Engineer: The site on this DUF47 family protein from a Nitrososphaeria archaeon mixes leucines with acidic and basic side chains, so a binder must cover greasy surface while accommodating charge.

The target sequence is: MSFPRQRIEDIENTIMLLTQEQARKIMDVMRVLTLMIEDITNKKGENILLQKYNEILKIDEECKKLKHSTGEQIMKIGSLLQEREDFIRLISCLDKISDKAEGAAFRLLSLQKLGFHDDNIYQRLSELSDNVFVAVEKLKEAILAITLDSSVLYSKLMEIEEQEHKVDELFRKLDIMLLQSKLSVPHLLLMREITHMLEDIADKSEEITNIIKALFPQIK

The starting minibinder, of 91 residues, is: METPEERRRRFLRILERIKKNPDTGGVRLYKGPLAPLVNAVISELKKMAKEGVSEEDLFYFALLGADMFGFDYYQMYFLKEQVKKIVRENQ

The predicted pose of the binder on its target:
């Protein structure tokens, strides 16, 4: 009887399709966030920044819906508890990237409302966010590579780890710069939260590489 | 020497041209949804293999194409098998 086996393969294909769609959504949220930071460096008006924040909110809501849908499919696997748990961890970590991006965007608006402007700080923040975007981009490609080729997958996982190190270096330089600055306490606190949230996104991308290695140990 | 990022951008430019005008080069191997795009990607993979592009980069090009065109699991699996065949035929 091929019906039960055919149904299991369909569920696994659906999980992978939904996970790939989730990865595309977190890529979209990161793209909007990097553009929002660029808008600030180009001194765009508050209405443009609010529009991008609202776009991020919409994408974040879609990510939560995808996480829920993927979770429902994962619960149907039934035969391997460890595999099910690792997939749940994967989709949860992906959703946290979107959550951190939304949180950073909110704090960027708060800084603008408080009148904070510093071209050098925002240029450094833009550089940091662009490098975090690259980490998420490589993560999306790794997720696509799962169904395509283990050599590409392994290369992408290594590239994510290398990119996280680059992000960490940029993060530390900006964090020291902020601590040496003469910013007011509210400005300093918000800026440091934004930079930590960006670094957290890169950290989550690296954490996901370890989950992928656990799910697909044959890539070695 | 081409960096990995320069190679990625070059692959994306090729795929953008396929998006605008899917030149299949007479390839008709795939019959399912989005057949012109799938076959155009296969045509380019064959060309790239003859030019000495590595197996890993052939898979990477297929990955970027699948991402850009929104290929599903079955289309990606078909491309995977075509890259394996192309590599074997050029050994």
């Amino acid at each position: 009887m091929s019906f039960p086996r055919q149904r299991i393969e369909d569920i696994e294909n659906t999980i992978m399709l939904l996970t790939q769609e989730q990865a595309r959504k977190i890529m979209d949220v990161m793209r909007v966030l990097t553009l929002m930071i660029e808008d600030i460096t180009n001194k765009k008006g508050e209405n443009i920044l609010l529009q991008k924040y609202n776009e991020i909110l919409k994408i974040d809501e879609e990510c939560k819906k995808l996480k829920h849908s993927t979770g429902e499919q994962i619960m149907k696997i039934g035969s391997l508890l460890q595999e099910r748990e690792d997939f749940i961890r994967l989709i949860s970590c992906l959703d946290k990237i979107s959550d951190k991006a939304e949180g950073a965007a909110f704090r960027l608006l708060s800084l603008q409302k408080l009148g904070f402007h510093d071209d050098n700080i925002y240029q450094r923040l833009s550089e940091l966010s662009d490098n975090v975007f690259v980490a998420v981009e490589k993560l999306k490609e790794a997720i696509l590579a799962i169904t395509l080729d283990s050599s590409v997958l392994y290369s992408k996982l290594m590239e994510i780890e290398e990119q996280e190190h680059k992000v960490d270096e940029l993060f530390r330089k900006l964090d020291i710069m902020l601590l040496q600055s003469k910013l007011s306490v509210p400005h300093l606190l918000l800026m440091r939260e934004i930079t930590h949230m960006l670094e957290d996104i890169a950290d989550k991308s690296e954490e996901i590489t370890n989950i992928i290695k656990a799910l697909f140990p044959q890539i070695k | 020497m081409e960096t990995p990022e320069e190679r990625r951008r070059r692959f994306l430019r090729i795929l953008e041209r396929i998006k605008k005008n899917p030149d299949t080069g007479g390839v008709r191997l795939y019959k399912g949804p989005l057949a012109p795009l799938v076959n155009a990607v296969i045509s380019e993979l064959k060309k790239m293999a003859k030019e000495g592009v590595s197996e890993e980069d052939l898979f990477y090009f297929a990955l970027l194409g699948a991402d850009m065109f929104g290929f599903d699991y079955y289309q990606m699996y078909f491309l995977k098998e075509q890259v394996k065949k192309i590599v074997r035929e050029n050994q």

Analyst: All structures and binding effects here are computed rather than measured, and may be mistaken. The binder's third and fourth helices lie across target L144, A145 and L148, while its R8 and D67 form salt bridges with the target.

Engineer: Each round mutates the parent sequence, the best design so far. What does L63→I + L64→R do to binding?

Analyst: Predicted binding becomes much weaker. In helix 3, binder L63 nestles against target E141, L144, A145 and L148, while L64 only grazes E141. The variant has no reliable placement. A differently branched side chain or a new charge could be responsible.

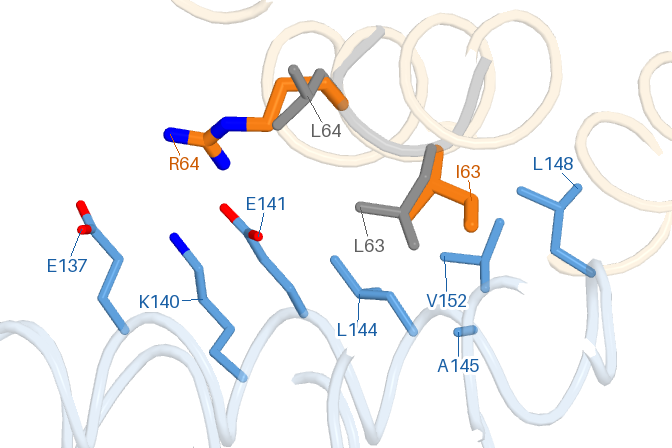
L63→I + L64→R is overlaid on the earlier pose near target E141, L144 and L148, with old side chains gray, new ones orange and target residues blue. Throughout, dashed lines are the polar contacts of just the one model drawn; some don't hold up in repeat predictions, and the text doesn't count them.

Engineer: Does the binder attach better after K46→E + M76→I?

Analyst: No, it is predicted to attach less well. Binder position 46, in helix 2, makes no lasting contact either way. In helix 4, M76 touches target L144 and L148, whereas isoleucine trades L144 for T147. Binder Y60 also loses its hydrogen bond to target E141. This round alone cannot divide the blame.

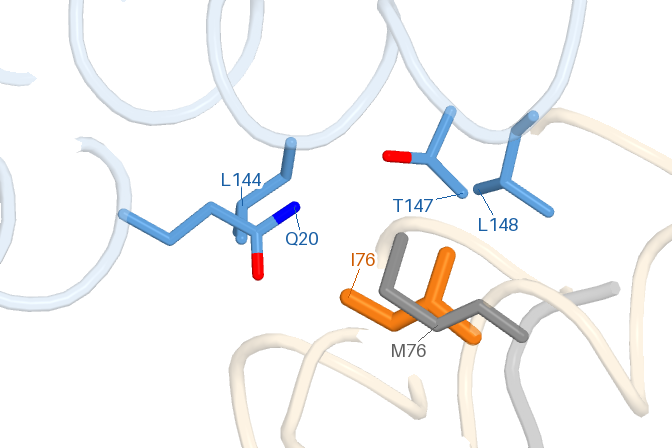
M76→I is shown with target L144, T147 and L148.

Engineer: Would L63→M + D72→W bind any differently from the parent sequence?

Analyst: Yes, far more weakly in the prediction, with no dependable pose. Methionine replaces the well-surrounded leucine with a more flexible chain, and tryptophan adds bulk where the binder's loop residue D72 only brushes target L17. Either might spoil the fit.

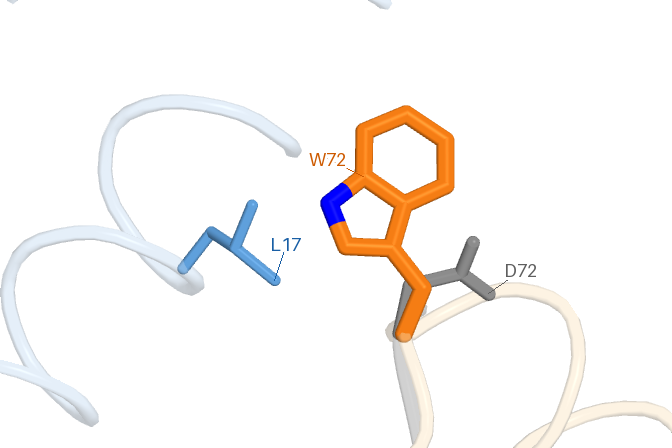
D72→W is overlaid on the earlier pose beside target L17.

Engineer: Is Y77→K likely to harm binding?

Analyst: No, it is predicted to help, and it joins the parent sequence. Neither side chain at this helix 4 position holds a steady target contact, although binder M76 gains packing against target T147. The contacts do not clearly explain the benefit.

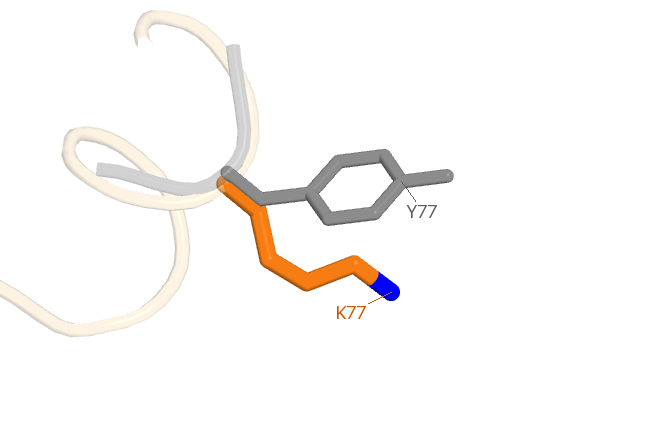
Y77→K is shown with no target residue close enough to draw.

Engineer: What follows from D67→S + Y73→F?

Analyst: Predicted binding is about unchanged, so the parent sequence stays. In helix 3, D67 gives up salt bridges to target R24 and K140 for a serine hydrogen bond to K140. In helix 4, phenylalanine keeps the tyrosine's contacts with target N13, L17 and T147 and adds M16 and Q20. Binder E56 and Y60 lose hydrogen bonds, so broader packing may be offsetting polar losses.

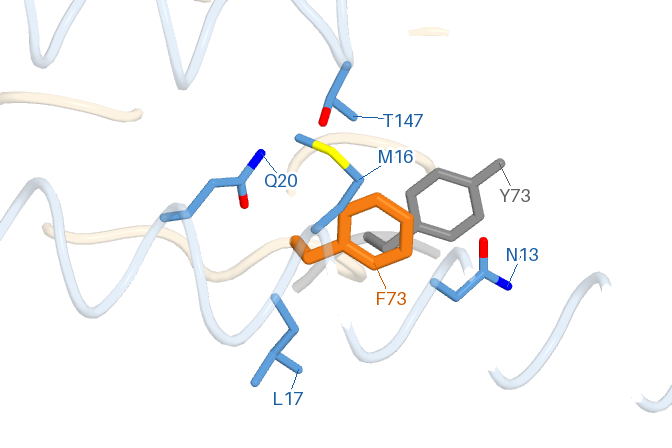
Y73→F is shown with target N13, M16, L17, Q20 and T147.

Engineer: Does K80→R make the binder attach better?

Analyst: No, it is modelled to attach about as before, and is not kept. Both side chains rest on target L148 from helix 4. Arginine adds a hydrogen bond to the backbone of target T147, which may gain little over bonding to water.

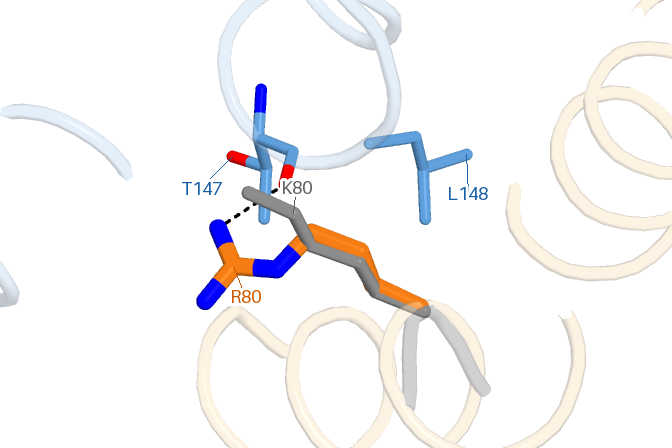
K80→R is shown with target T147 and L148.

Engineer: Would L63→Y + F71→Y + Y73→F change binding?

Analyst: Yes, it is expected to be far weaker, and no convincing pose emerges. Tyrosine may be too large for the space L63 fills by target L144 and A145, while the binder's loop residue F71, which skims target R24, acquires a hydroxyl. Y73→F was tolerated in an earlier pairing, making the other two likelier causes.

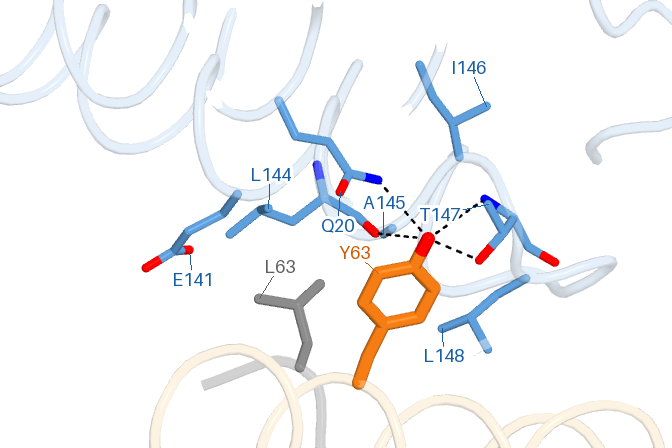
L63→Y is shown with target E141, L144, A145 and L148.

Engineer: Is E56→T + F59→H likely to be harmful?

Analyst: Yes, the predicted harm is large. Both sit in helix 3. Threonine keeps the hydrogen bond to target S151 but loses packing there and the bond to S155. Histidine keeps the phenylalanine's contact with target D149 but leaves L148, plausibly because a smaller, polar ring covers leucine poorly.

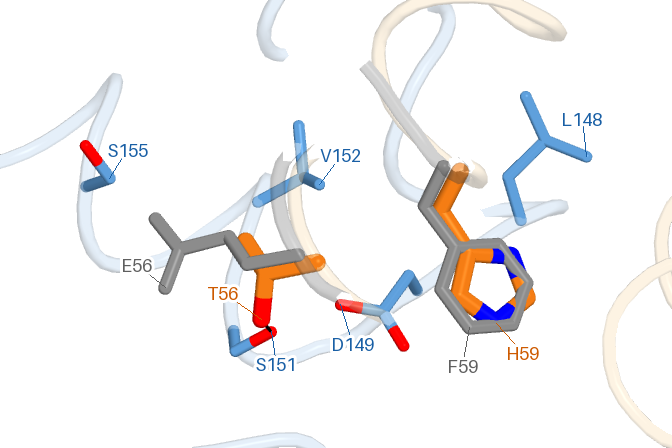
E56→T + F59→H is shown with target L148, D149, S151 and S155.

Engineer: What consequence does F59→H + G70→Y have?

Analyst: Computed binding becomes weaker. Histidine again loses target L148 and now only skirts S150, S151 and V152. The new loop tyrosine leans on target R24, but binder M76 loses target L144 and T147. Both histidine variants suggest that F59 matters, though neither isolates it.

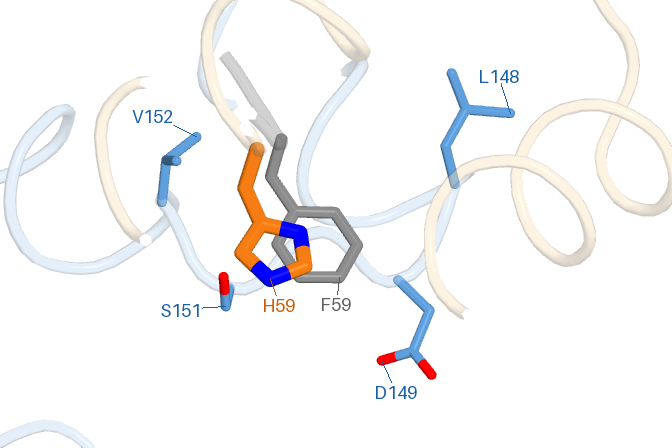
F59→H is shown with target L148, D149, S151 and V152.

Engineer: Is attachment better after K80→D?

Analyst: No, it is predicted to be much poorer. Aspartate still touches target L148, so the contacts alone do not explain it. Since lysine and arginine both serve, a short acid may be unwelcome near target D149.

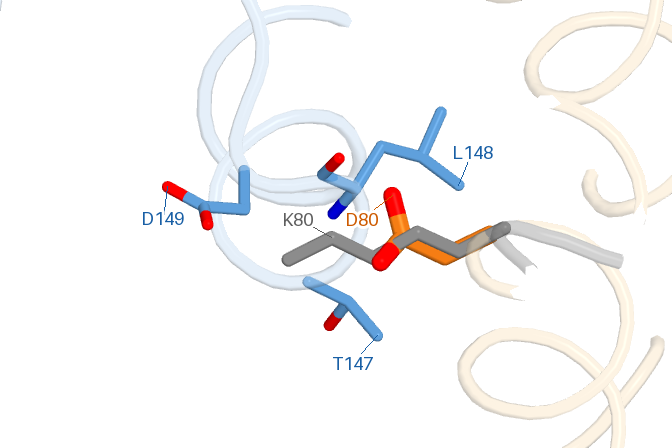
K80→D is shown with target T147, L148 and D149.

Engineer: Would L64→G + F71→L bind differently from the parent sequence?

Analyst: Yes, far more weakly by prediction, with no settled placement. Binder L64 and F71 have only glancing contact with target E141 and R24, respectively. Glycine tends to destabilize helices and leucine removes an aromatic ring, so the damage may lie in the binder's own structure.

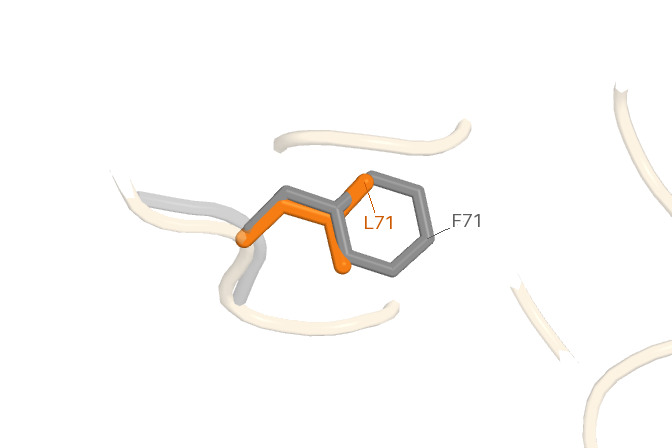
F71→L is overlaid on the earlier pose, with no target residue close enough to draw.

Engineer: Should L64→H + G70→E + Y74→Q be expected to hurt?

Analyst: Yes, predicted binding falls sharply. Histidine remains marginal to target E141, and the loop glutamate lies against target R24 without a salt bridge. In helix 4, glutamine loses the tyrosine's hydrogen bond to target N13. Binder Y60 also loses its bonds to target E141 and K156, and no single mutation can be blamed.

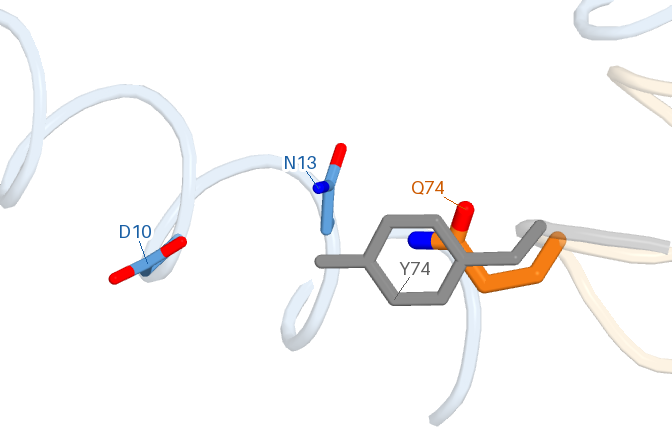
Y74→Q is shown with target D10 and N13.

Engineer: What does F71→H do?

Analyst: It weakens modelled binding. Either ring scarcely reaches target R24, but binder M76 loses its contact with target T147. The hydrophobic phenylalanine perhaps supports the loop that positions helix 4.

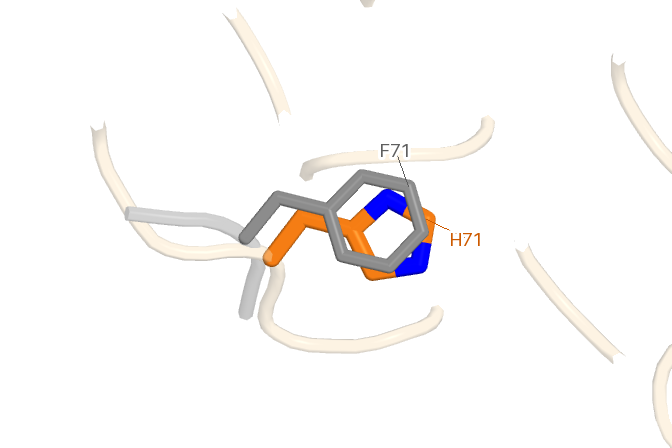
F71→H is shown with no target residue close enough to draw.

Engineer: Does the binder attach better with M76→I alone?

Analyst: No, it is predicted to attach less well. Isoleucine retains target T147 and L148 but loses L144, and binder E56 and Y60 lose hydrogen bonds. In this parent sequence, the shorter, branched side chain seems to lack methionine's reach.

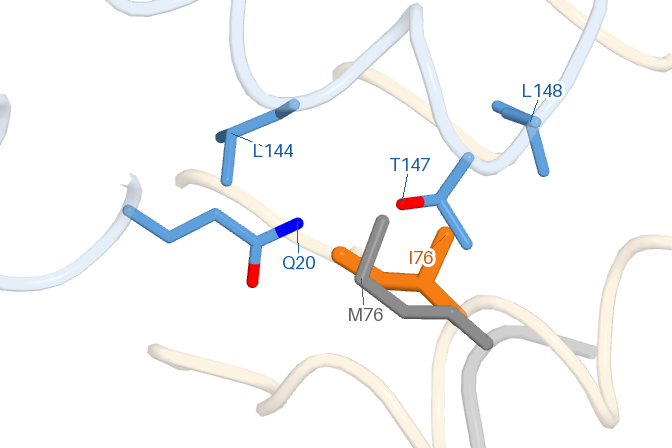
M76→I is shown with target Q20, L144, T147 and L148.

Engineer: Would Y73→F + M76→I bind any differently?

Analyst: Yes, more strongly in the prediction, and both are carried forward. F73 adds packing with target M16 and Q20, and its backbone hydrogen-bonds to Q20. I76 now reaches target L144 as well as T147 and L148, and binder L63 gains target K156, although binder R8, E56 and Y60 each lose a polar contact. Since isoleucine alone is unfavorable, removing the hydroxyl at 73 may let helix 4 settle in a way that suits it.

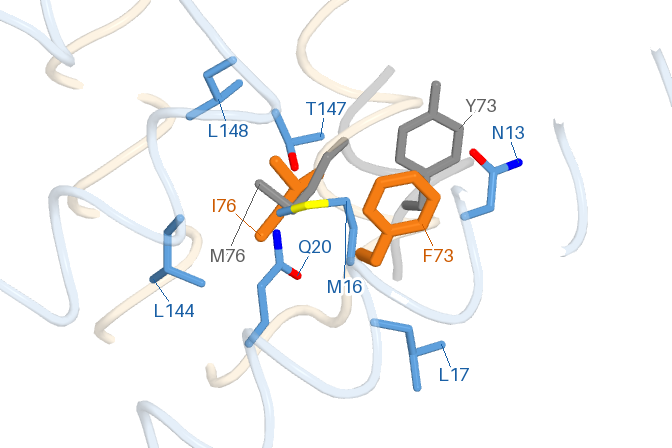
Y73→F + M76→I is shown with target M16, L17, Q20, L144, T147 and L148.

Engineer: Is L63→N likely to damage binding?

Analyst: Yes, severely, according to the prediction. Leucine contacts target E141, L144, A145, L148 and K156, whereas asparagine holds no steady contact and the binder adopts a different pose. The two are fairly close in size, which points to hydrophobic character as the requirement.

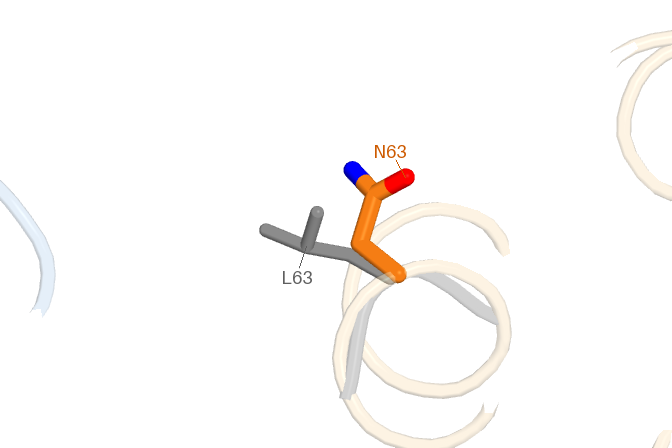
L63→N is shown with the old binder overlaid on the new pose and no target residue close enough to draw.

Engineer: What is the effect of E55→K + E56→Q + D67→S?

Analyst: Predicted binding becomes stronger, and all three helix 3 mutations enter the parent sequence. Position 55 has no stable contact either way, and Q56 only brushes target S151, where glutamate packed. S67 replaces a salt bridge to target K140 with a hydrogen bond and removes a negative charge near target E141. Binder R8 regains its salt bridge to target E137, while Y60 loses target V152. Less repulsion from the target's acids is plausible, but no mutation is isolated.

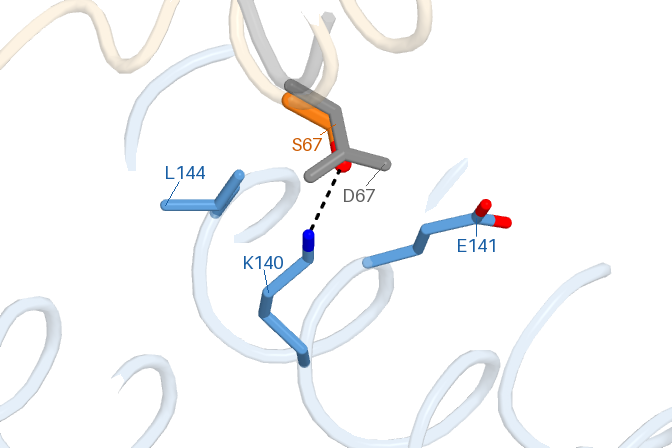
D67→S is shown with target K140, E141 and L144.

Engineer: Does R8→H + F73→T improve attachment?

Analyst: No, modelled attachment is weaker and the pose changes. In helix 1, arginine's salt bridges to target E137 and E141 give way to histidine packing on E137 and hydrogen bonds to K140 and E141. Threonine leaves the phenylalanine's patch around target M16 and L17 and touches E127 instead. Losing either the charge or the ring could account for it.

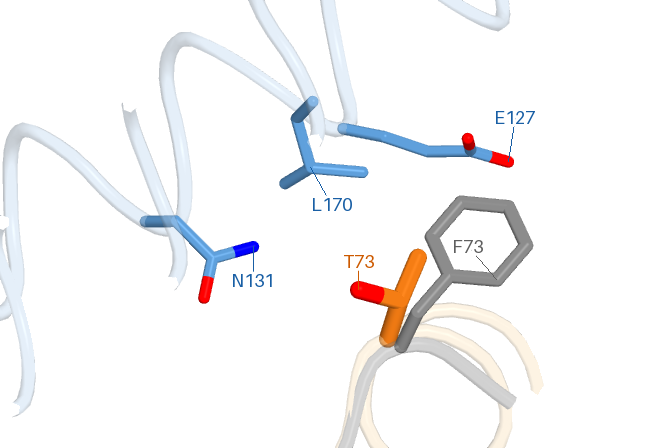
F73→T is shown near target E127, N131 and L170, with the old binder overlaid on the new pose.

Engineer: Which design comes out best overall?

Analyst: The one carrying E55→K + E56→Q + D67→S + Y73→F + M76→I + Y77→K. It is predicted to bind far better than the start, with a confidently modelled interface in which binder K77 forms a salt bridge to target E9.

Its sequence is: METPEERRRRFLRILERIKKNPDTGGVRLYKGPLAPLVNAVISELKKMAKEGVSKQDLFYFALLGASMFGFDFYQIKFLKEQVKKIVRENQ

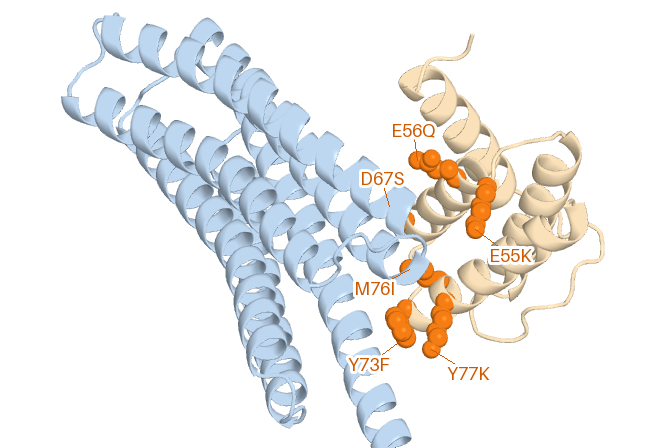
The whole final complex is shown with the target pale blue, the binder pale orange and side chains that differ from the start as orange spheres.

Engineer: What does this target want from a binder?

Analyst: The predictions favor hydrophobic cover over target L144, A145 and L148, centered on binder L63 and flanked by F59 and I76. They favor that isoleucine when paired with F73, whose ring spreads over target N13, M16, L17 and T147, with binder Y74 alongside. With tyrosine at 73, methionine does better at 76.

Around this center, they favor binder R8 facing target E137 and E141, lysine at 77, lysine or arginine at 80, and a less acidic helix 3 with serine facing target K140. They disfavor asparagine at binder position 63, aspartate at 80 and histidine at 71. Every variant replacing binder F59, L63, L64 or F71 fares worse, though mostly alongside other mutations, so the predictions favor keeping even those hydrophobic side chains that hardly meet the target.